Nanobody Design Against a DUF3630 Family Protein

The binder covers a largely helical surface of a DUF3630 family protein, where nonpolar side chains lie among polar and acidic ones, bordered by loops and a little strand. Every structure and outcome here is predicted, not measured.

Target: MAKPFLTVLVKGSFPEAFGFVETLLQPLGFLLVNPDSGQITHWSDDGQQIAVSRTWIIDEAPTGKAKNVQFWQSGCDDLFVSWIDASPGWEFSFHLDGVTPELKVALATALSNAILVDLRLQYGEECALRIEFD

Starting nanobody: QVQLVESGGGLVQAGGSLRLSCAASGYIDDIFVIGWYRQAPGKERELVAGIIAINDYTYYADSVKGRFTISRDNAKNTVYLQMNSLKPEDTAVYYCAAVLLSNVFKFYWGQGTQVTVSS

The predicted pose of the binder on its target:
């Protein structure tokens, strides 16, 4: 079966849009730094997990070098988040394969409320949430 | 608005147990997530445990898994943190925190309760 993901356009600069993602995920227990390794990691185009810094992600997302990152609920439970430059903002994809049903619902709920209550007033109606399959 | 009041902190020997309570009041039906954070002197505040209100899903920091249990009593609007097998590194101010569905970006914080674990 195709792999599910949630997609949202977040307007603004990458630091602002990434901050939105971090803040949204924090109450659900997802952290950027892996609690076991102490590392922040992303995956290269050829499938290598590479340790990076938050600063590197911020600086290199606009250049196209940083395209994704893992968030961690535990040392082995991650949420893979990727993005593309989608002027006037950034389109984030939250990859749900391997995520428990309870967390899928919680994430969709948080995104829906952020868009309908907070972002719609701030950025208008372009920040639509999509549920997609690969 | 939500108000959160913690209680149950104190001094305990290593290996001992404490139970923290967080009484919630105000617009409590709007709570999306409620849980516990802690902050040791000179360190950043860190997640300890949380509950997602819509489905009672619980999650824990790796450092406390198997030792701490979060639960809630909806009749009393109270969230508990049962802390077993306490270690000196668990010494911190423990904060109850909630996020409301009406604004998922705003944390409401309690005043904190001190937990001190002596070796």
């Amino acid at each position: 079966m195709a792999k599910p993901f949630l997609t949202v356009l977040v307007k603004g600069s990458f630091p602002e849009a990434f901050g939105f993602v971090e803040t949204l995920l924090q109450p659900l227990g997802f952290l950027l730094v892996n609690p076991d390794s102490g590392q922040i990691t992303h995956w290269s185009d050829d499938g290598q997990q590479i340790a990076v810094s938050r600063t590197w992600i911020i600086d290199e997302a606009p250049t196209g070098k940083a395209k994704n990152v893992q968030f961690w609920q535990s040392g082995c439970d991650d949420l893979f988040v990727s993005w593309i430059d989608a002027s006037p903002g950034w389109e984030f994809s939250f990859h749900l394969d391997g995520v428990t049903p309870e967390l899928k619902v919680a994430l969709a709920t948080a995104l829906s409320n952020a868009i309908l209550v907070d972002l719609r007033l701030q950025y208008g109606e372009e920040c639509a949430l999509r549920i997609e399959f690969d | 608005q939500v108000q959160l009041v913690e209680s149950g902190g104190g001094l305990v020997q290593a290996g001992g147990s404490l139970r923290l309570s967080c009484a919630a009041s105000g617009y409590i039906d709007d709570i999306f997530v409620i849980g516990w954070y802690r902050q040791a002197p000179g360190k950043e505040r860190e997640l300890v445990a949380g509950i997602i209100a819509i489905n009672d899903y619980t999650y824990y920091a790796d450092s406390v898994k198997g030792r701490f249990t979060i639960s809630r009593d909806n009749a009393k609007n109270t969230v508990y943190l049962q802390m077993n097998s306490l270690k000196p590194e668990d010494t911190a101010v423990y904060y109850c925190a909630a996020v409301l569905l009406s604004n998922v970006f705003k944390f409401y914080w309690g005043q904190g309760t001190q937990v001190t674990v002596s070796s």

Numbering is sequential along each chain rather than by an antibody scheme. Replaced residues are always the binder's, and the partners they touch are the target's. Each trial is compared with the working design, the best so far.

1. Problem: In CDR3, Leu101 rests against the target's Thr109 and Asn113, and Asn103 grazes Asp118. What does L101T + N103T do? Solution: The calculation disfavors it. Thr101 makes a backbone hydrogen bond to Asn113 but gives up leucine's packing, and Thr103 finds no steady partner. Lost nonpolar contact may be the cost.

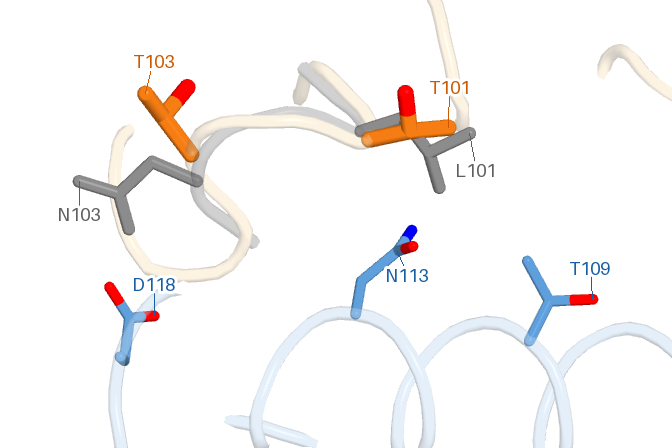
L101T + N103T beside target Thr109, Asn113 and Asp118, with old side chains gray, new ones orange and target residues blue. In every panel, a dashed line is a polar contact in that particular model; a bond that most other predictions lack is treated as absent in the text.

2. Problem: Val33 touches the target's Pro27, Asn55 hydrogen-bonds to the Glu102 backbone, Asn103 skims Asp118, and Phe105 lies against Phe20, Thr23, Leu24, Ala114 and Asp118. How does V33A + N55S + N103D + F105G fare? Solution: It is strongly disfavored, with no reliable placement on the target. Removing the ring probably empties a nonpolar patch, though the other replacements may contribute.

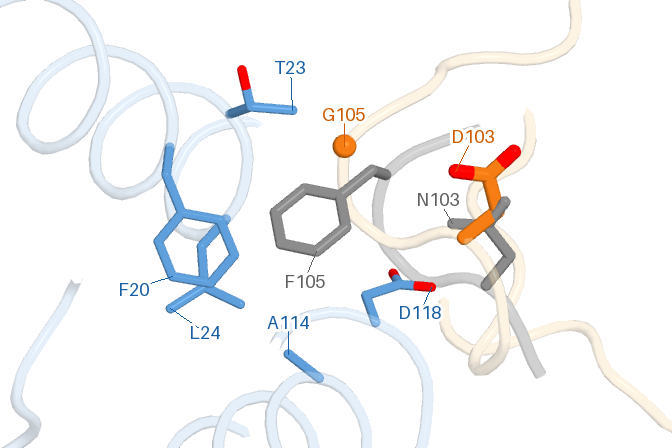
F105G + N103D near target Phe20, Thr23, Leu24 and Asp118.

3. Problem: Val33 and Val99 meet the target's Pro27, Tyr57 leans on Glu102 and Leu103, and Ser102 brushes Val117. What follows from V33A + Y57F + V99S + S102D? Solution: The calculation strongly disfavors the set and cannot settle on a complex. Shrinking both valines plausibly uncovers the proline, but no replacement is tested alone.

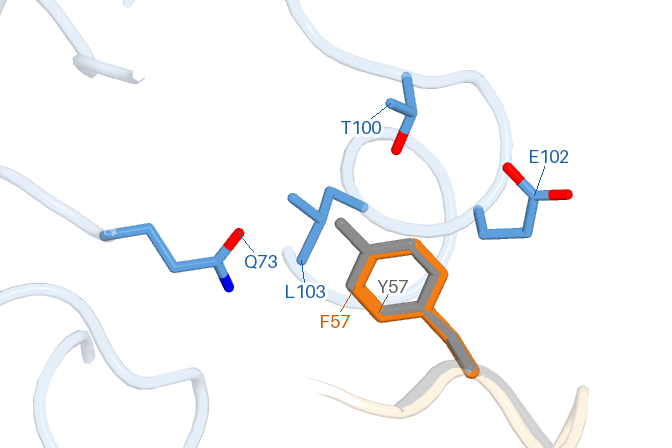
Y57F, laid onto the earlier pose, near target Thr100, Glu102 and Leu103.

4. Problem: Ile54 in CDR2 only grazes the target's Val105 and Thr109, while binder Phe105 covers the patch around Phe20. What about I54E + F105L? Solution: Strongly favored, this becomes the working design. Leu105 keeps Phe20, Thr23 and Leu24, and Glu54 has no steady contact. Binder Val104 gains Ala110 and Tyr59 gains Pro27, although Ile52 and Asn55 lose contacts. A smaller nonpolar side chain may let CDR3 settle better, but the glutamate could also matter.

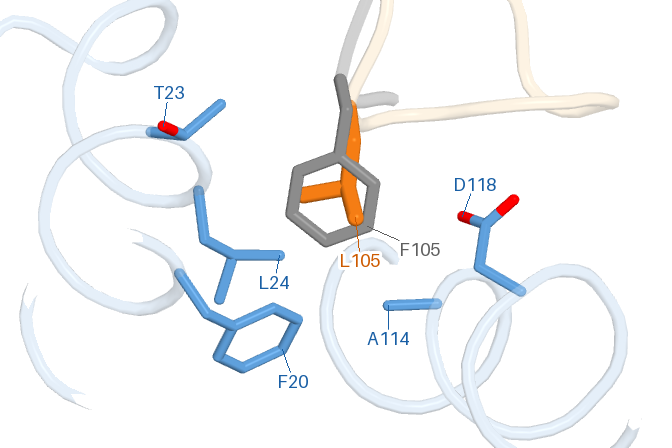
F105L with target Phe20, Thr23, Leu24, Ala114 and Asp118.

5. Problem: Phe32 sits against the target's Leu28, Ala106, Thr109 and Ala110, and Asn55 skims Glu102. Tyr59 hydrogen-bonds to the Pro27 backbone, and Leu105 covers Phe20. What does F32W + N55W + Y59F + L105E bring? Solution: The combination is heavily disfavored, leaving no dependable pose. Likely liabilities are the missing tyrosine hydroxyl and a charge on the nonpolar patch.

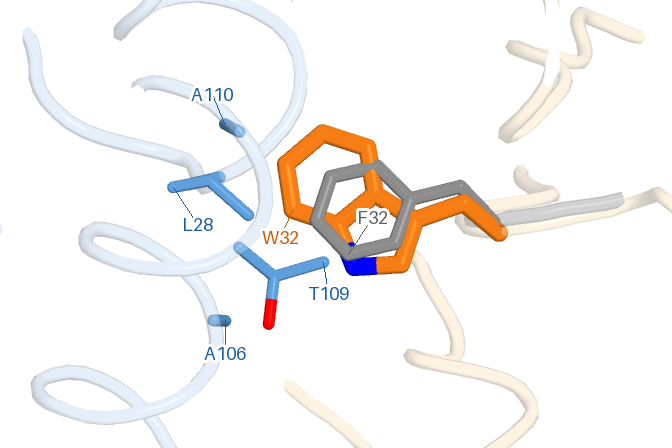
F32W, laid onto the earlier pose, near target Leu28, Ala106, Thr109 and Ala110.

6. Problem: Asn103 brushes the target's Asp118, and Leu105 contacts Phe20, Thr23 and Leu24. How does N103K + L105H compare? Solution: It is strongly disfavored. Lys103 lies against Asp118 and His105 hydrogen-bonds to it, but the leucine's packing is gone. Engaging this acid apparently cannot repay the loss.

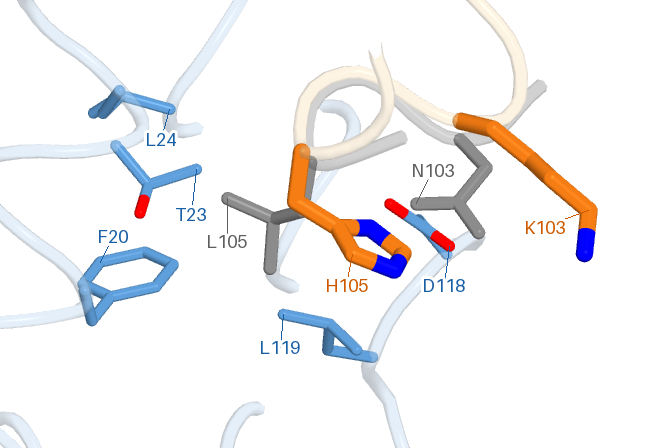
L105H + N103K near target Phe20, Thr23, Leu24 and Asp118.

7. Problem: Phe32 in CDR1 spans the target's Leu28, Ala106, Thr109 and Ala110, while Asn103 is just within reach of Asp118. What happens with F32T + N103H? Solution: The calculation disfavors it by a wide margin and finds no trustworthy arrangement. Threonine is probably too small to replace the ring, though histidine's share is unknown.

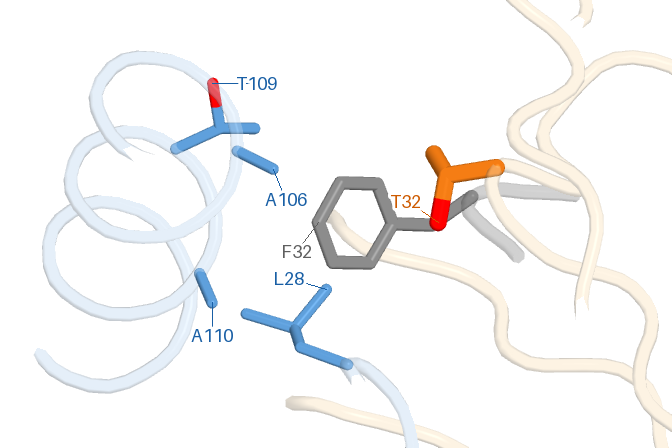
F32T, laid onto the earlier pose, near target Leu28, Ala106 and Ala110.

8. Problem: Tyr57 rests on the target's Glu102 and Leu103, and Leu101 on Asn113. What is the effect of Y57F + L101S? Solution: The pair is strongly disfavored. Phe57 retains both partners, whereas Ser101 hardly reaches Asn113. As in trial 1, shortening Leu101 may hurt, but so might removing the tyrosine hydroxyl.

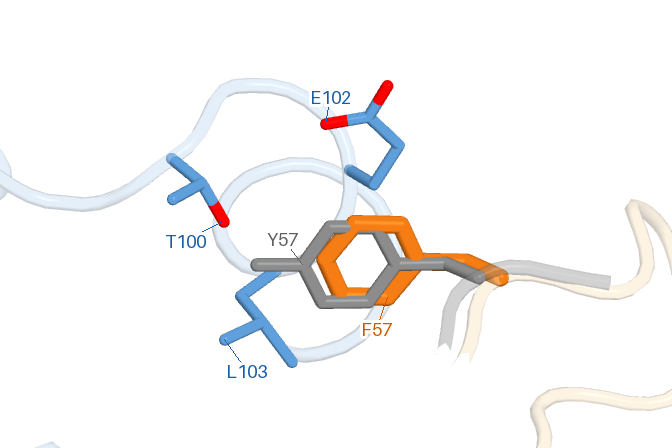
Y57F with target Thr100, Glu102 and Leu103.

9. Problem: Asn103 skims the target's Asp118, and Leu105 lies on Phe20, Thr23 and Leu24. Where does N103S + L105F lead? Solution: The calculation disfavors it. Ser103 hydrogen-bonds to Asp118 and Phe105 regains Ala114 and Asp118, yet binder Leu47 loses Gly29 and Tyr59 loses Pro27. The larger ring may shift the binder, trading contacts at one site for losses at another.

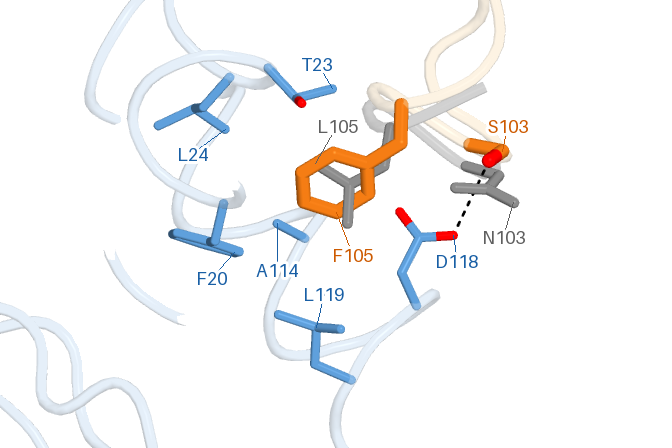
L105F + N103S near target Phe20, Leu24, Ala114 and Asp118.

10. Problem: Tyr59 lines the target's Pro27, Leu28 and Gly29, and Phe107 meets Gln26 and Pro27. Asn103 grazes Asp118, and Leu105 covers Phe20. How does Y59K + N103D + L105V + F107L do? Solution: It is strongly disfavored, and its position on the target is uncertain. Removing both rings around Pro27 and putting an acid near Asp118 are each plausible causes.

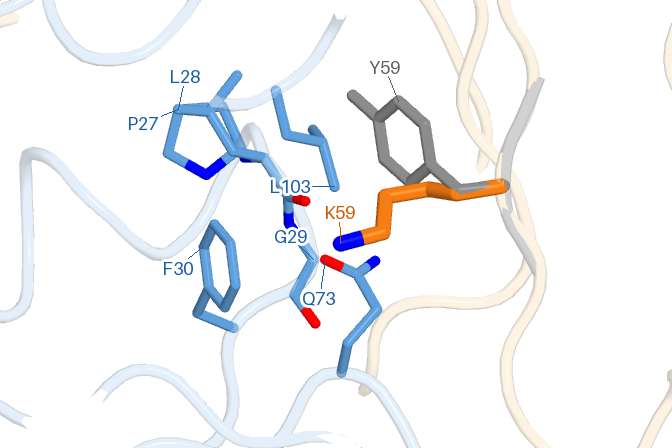
Y59K, laid onto the earlier pose, near target Pro27, Leu28 and Gly29.

11. Problem: Asn55 makes slight contact with the target's Glu102, and Leu105 sits on Phe20, Thr23 and Leu24. What comes of N55L + L105D? Solution: Heavily disfavored, the variant yields no reliable complex. Aspartate would bring charge onto nonpolar residues and close to Asp118, a likely mismatch.

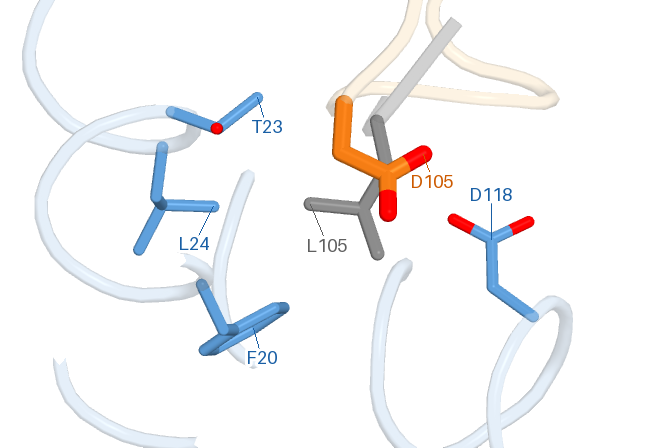
L105D near target Phe20, Thr23, Leu24 and Asp118.

12. Problem: Phe32 covers the target's Leu28, Ala106, Thr109 and Ala110, and Asn103 brushes Asp118. What does F32L + N103Q do? Solution: The calculation strongly disfavors it, with no convincing pose. Leucine is still nonpolar, so this site may need a broad ring, although Gln103 cannot be ruled out.

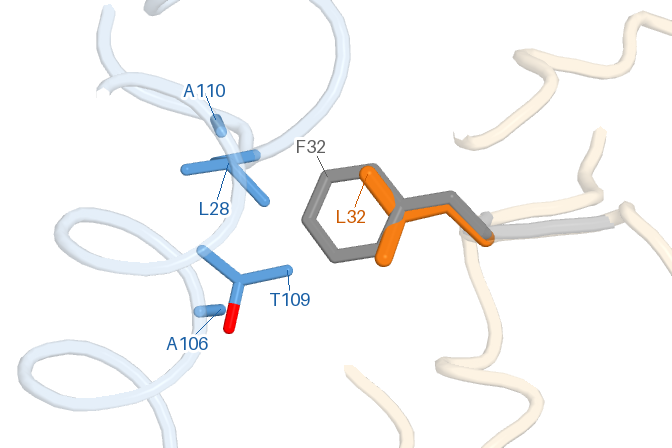
F32L, laid onto the earlier pose, near target Leu28, Ala106 and Ala110.

13. Problem: Asn55 still skims the target's Glu102, and Leu105 still covers Phe20, Thr23 and Leu24. How about N55E + L105D? Solution: This too is strongly disfavored and cannot be placed reliably. Sharing an outcome with trial 11 casts suspicion on Asp105, and Glu55 may also repel Glu102.

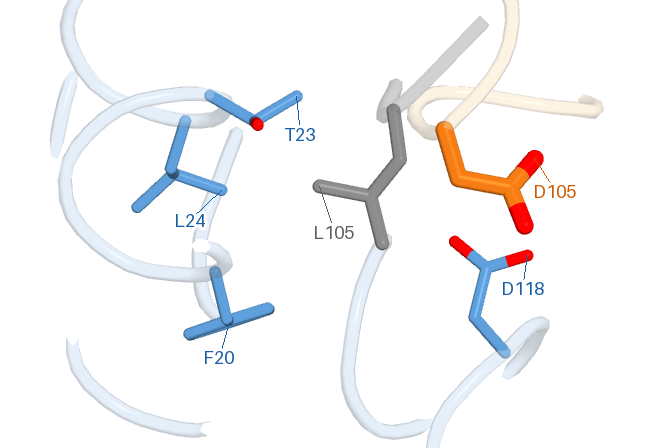
L105D, laid onto the earlier pose, near target Phe20, Leu24 and Asp118.

14. Problem: Phe32 lies over the target's Leu28, Ala106, Thr109 and Ala110, and Phe107 touches Gln26 and Pro27. What results from F32W + F107Q? Solution: The calculation favors it, and both replacements enter the working design. Trp32 gives up Thr109 but hydrogen-bonds to the Ala106 backbone. Gln107 and the binder's framework Tyr37 both hydrogen-bond to Gln26. These polar pairings may explain the gain, and tryptophan alone seems unlikely to account for trial 5.

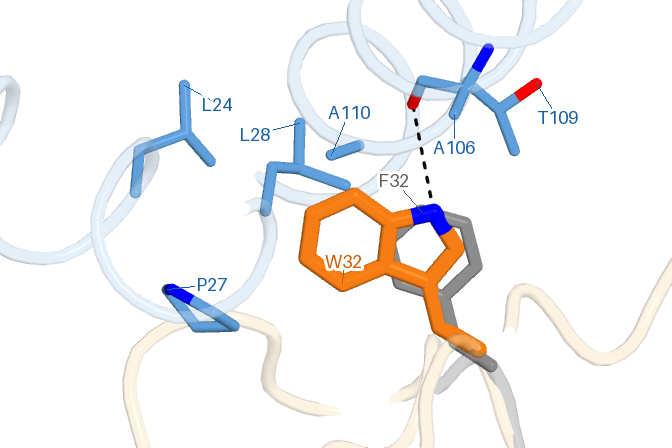
F32W near target Leu28, Ala106, Thr109 and Ala110.

15. Problem: Trp32 hydrogen-bonds to the target's Ala106, Ile34 has no steady partner, Asn103 grazes Asp118, and Val104 meets Leu24, Ala110 and Ala114. How does W32F + I34M + N103S + V104I fare? Solution: The set is favored and becomes the working design. Phe32 recovers Thr109, while Met34 and Ser103 add no firm contact. Ile104 fits against Ala110, Asn113 and Ala114, and its backbone hydrogen-bonds to Asp118. Binder Leu101 trades packing on Asn113 for a backbone hydrogen bond. CDR3 may sit more snugly along the helix, though the credit cannot be divided.

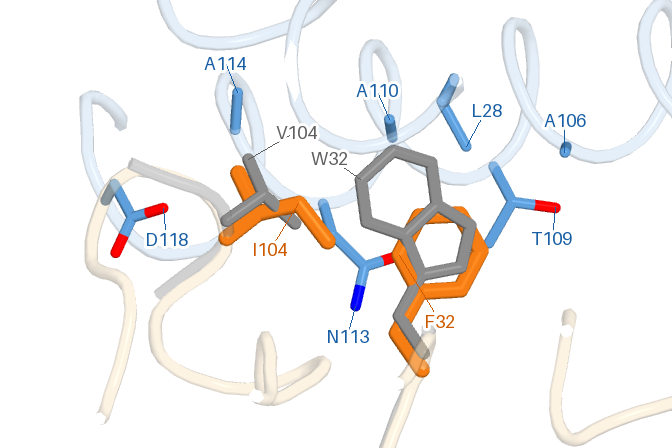
W32F + V104I near target Leu28, Ala110, Asn113, Ala114 and Asp118.

16. Problem: Ser102 brushes the target's Val117 and Asp118, and Ile104 contacts Ala110, Asn113 and Ala114. What does S102N + I104L change? Solution: It is strongly disfavored. Asn102 makes only glancing contacts, and Leu104 keeps Ala114 and the backbone bond to Asp118 but loses Ala110 and Asn113. Branching next to the backbone, as in isoleucine and valine, may suit this spot better.

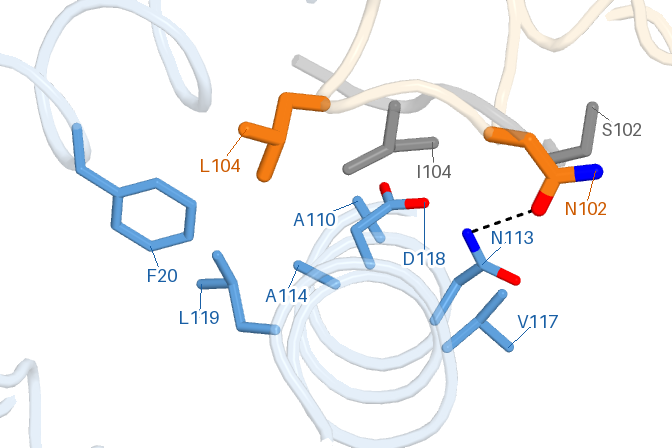
I104L + S102N near target Ala110, Asn113, Ala114, Val117 and Asp118.

17. Problem: Tyr57 now hydrogen-bonds to the target's Thr100 while resting on Glu102 and Leu103, and Ile104 lies along Ala110, Asn113 and Ala114. What about Y57K + I104L? Solution: The calculation strongly disfavors it and gives no dependable placement. Lysine could pair with Glu102 but lacks the ring and hydroxyl, and Leu104 is again suspect.

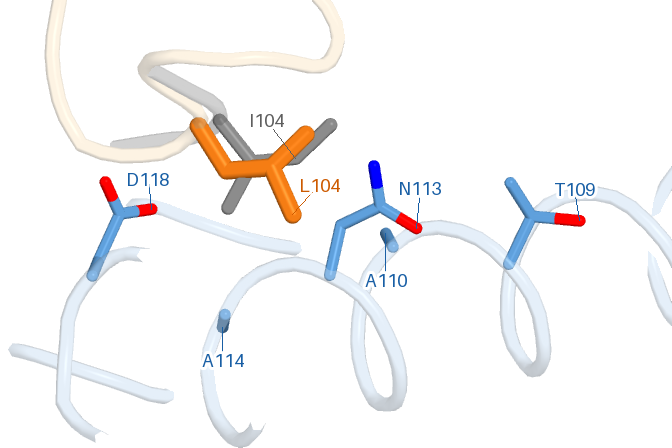
I104L, laid onto the earlier pose, near target Ala110, Asn113 and Ala114.

The overall best is the design from trial 15, which is strongly favored over the start and has a confidently predicted interface. It carries I34M + I54E + N103S + V104I + F105L + F107Q.

Final nanobody: QVQLVESGGGLVQAGGSLRLSCAASGYIDDIFVMGWYRQAPGKERELVAGIIAENDYTYYADSVKGRFTISRDNAKNTVYLQMNSLKPEDTAVYYCAAVLLSSILKQYWGQGTQVTVSS

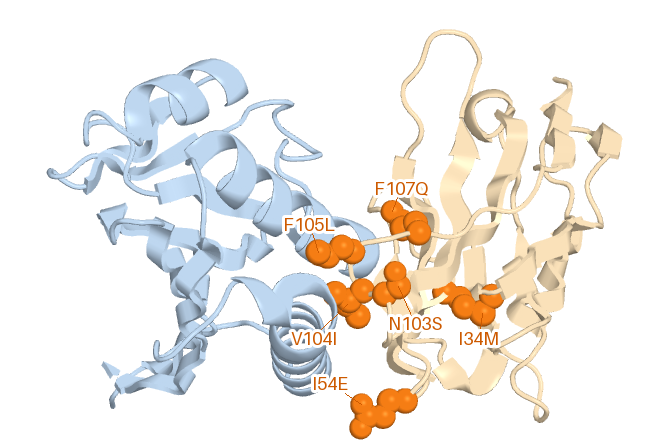
The final complex, with the target pale blue, the binder pale orange and side chains that differ from the start as orange spheres.

Because replacements always come in groups, advice on single positions is inference. The predictions favor nonpolar side chains shaped to the target's helices: phenylalanine or tryptophan at binder position 32 over Leu28, Ala106 and Ala110, isoleucine at 104 against Ala110 and Ala114, and leucine at 105 on Phe20 and Thr23. They also favor keeping binder Leu101 by Asn113 and Val99 by Pro27.

Around this core, the preferred design supplies neutral hydrogen-bonding groups: binder Tyr57 for the target's Thr100, Tyr59 for the Pro27 backbone, and Tyr37 and Gln107 for Gln26. The predictions argue against smaller, nonaromatic residues at binder position 32, short polar ones at 101, leucine at 104, and glycine, histidine or an acid at 105. Above all, they disfavor giving up nonpolar packing for a polar contact with the target's Asp118.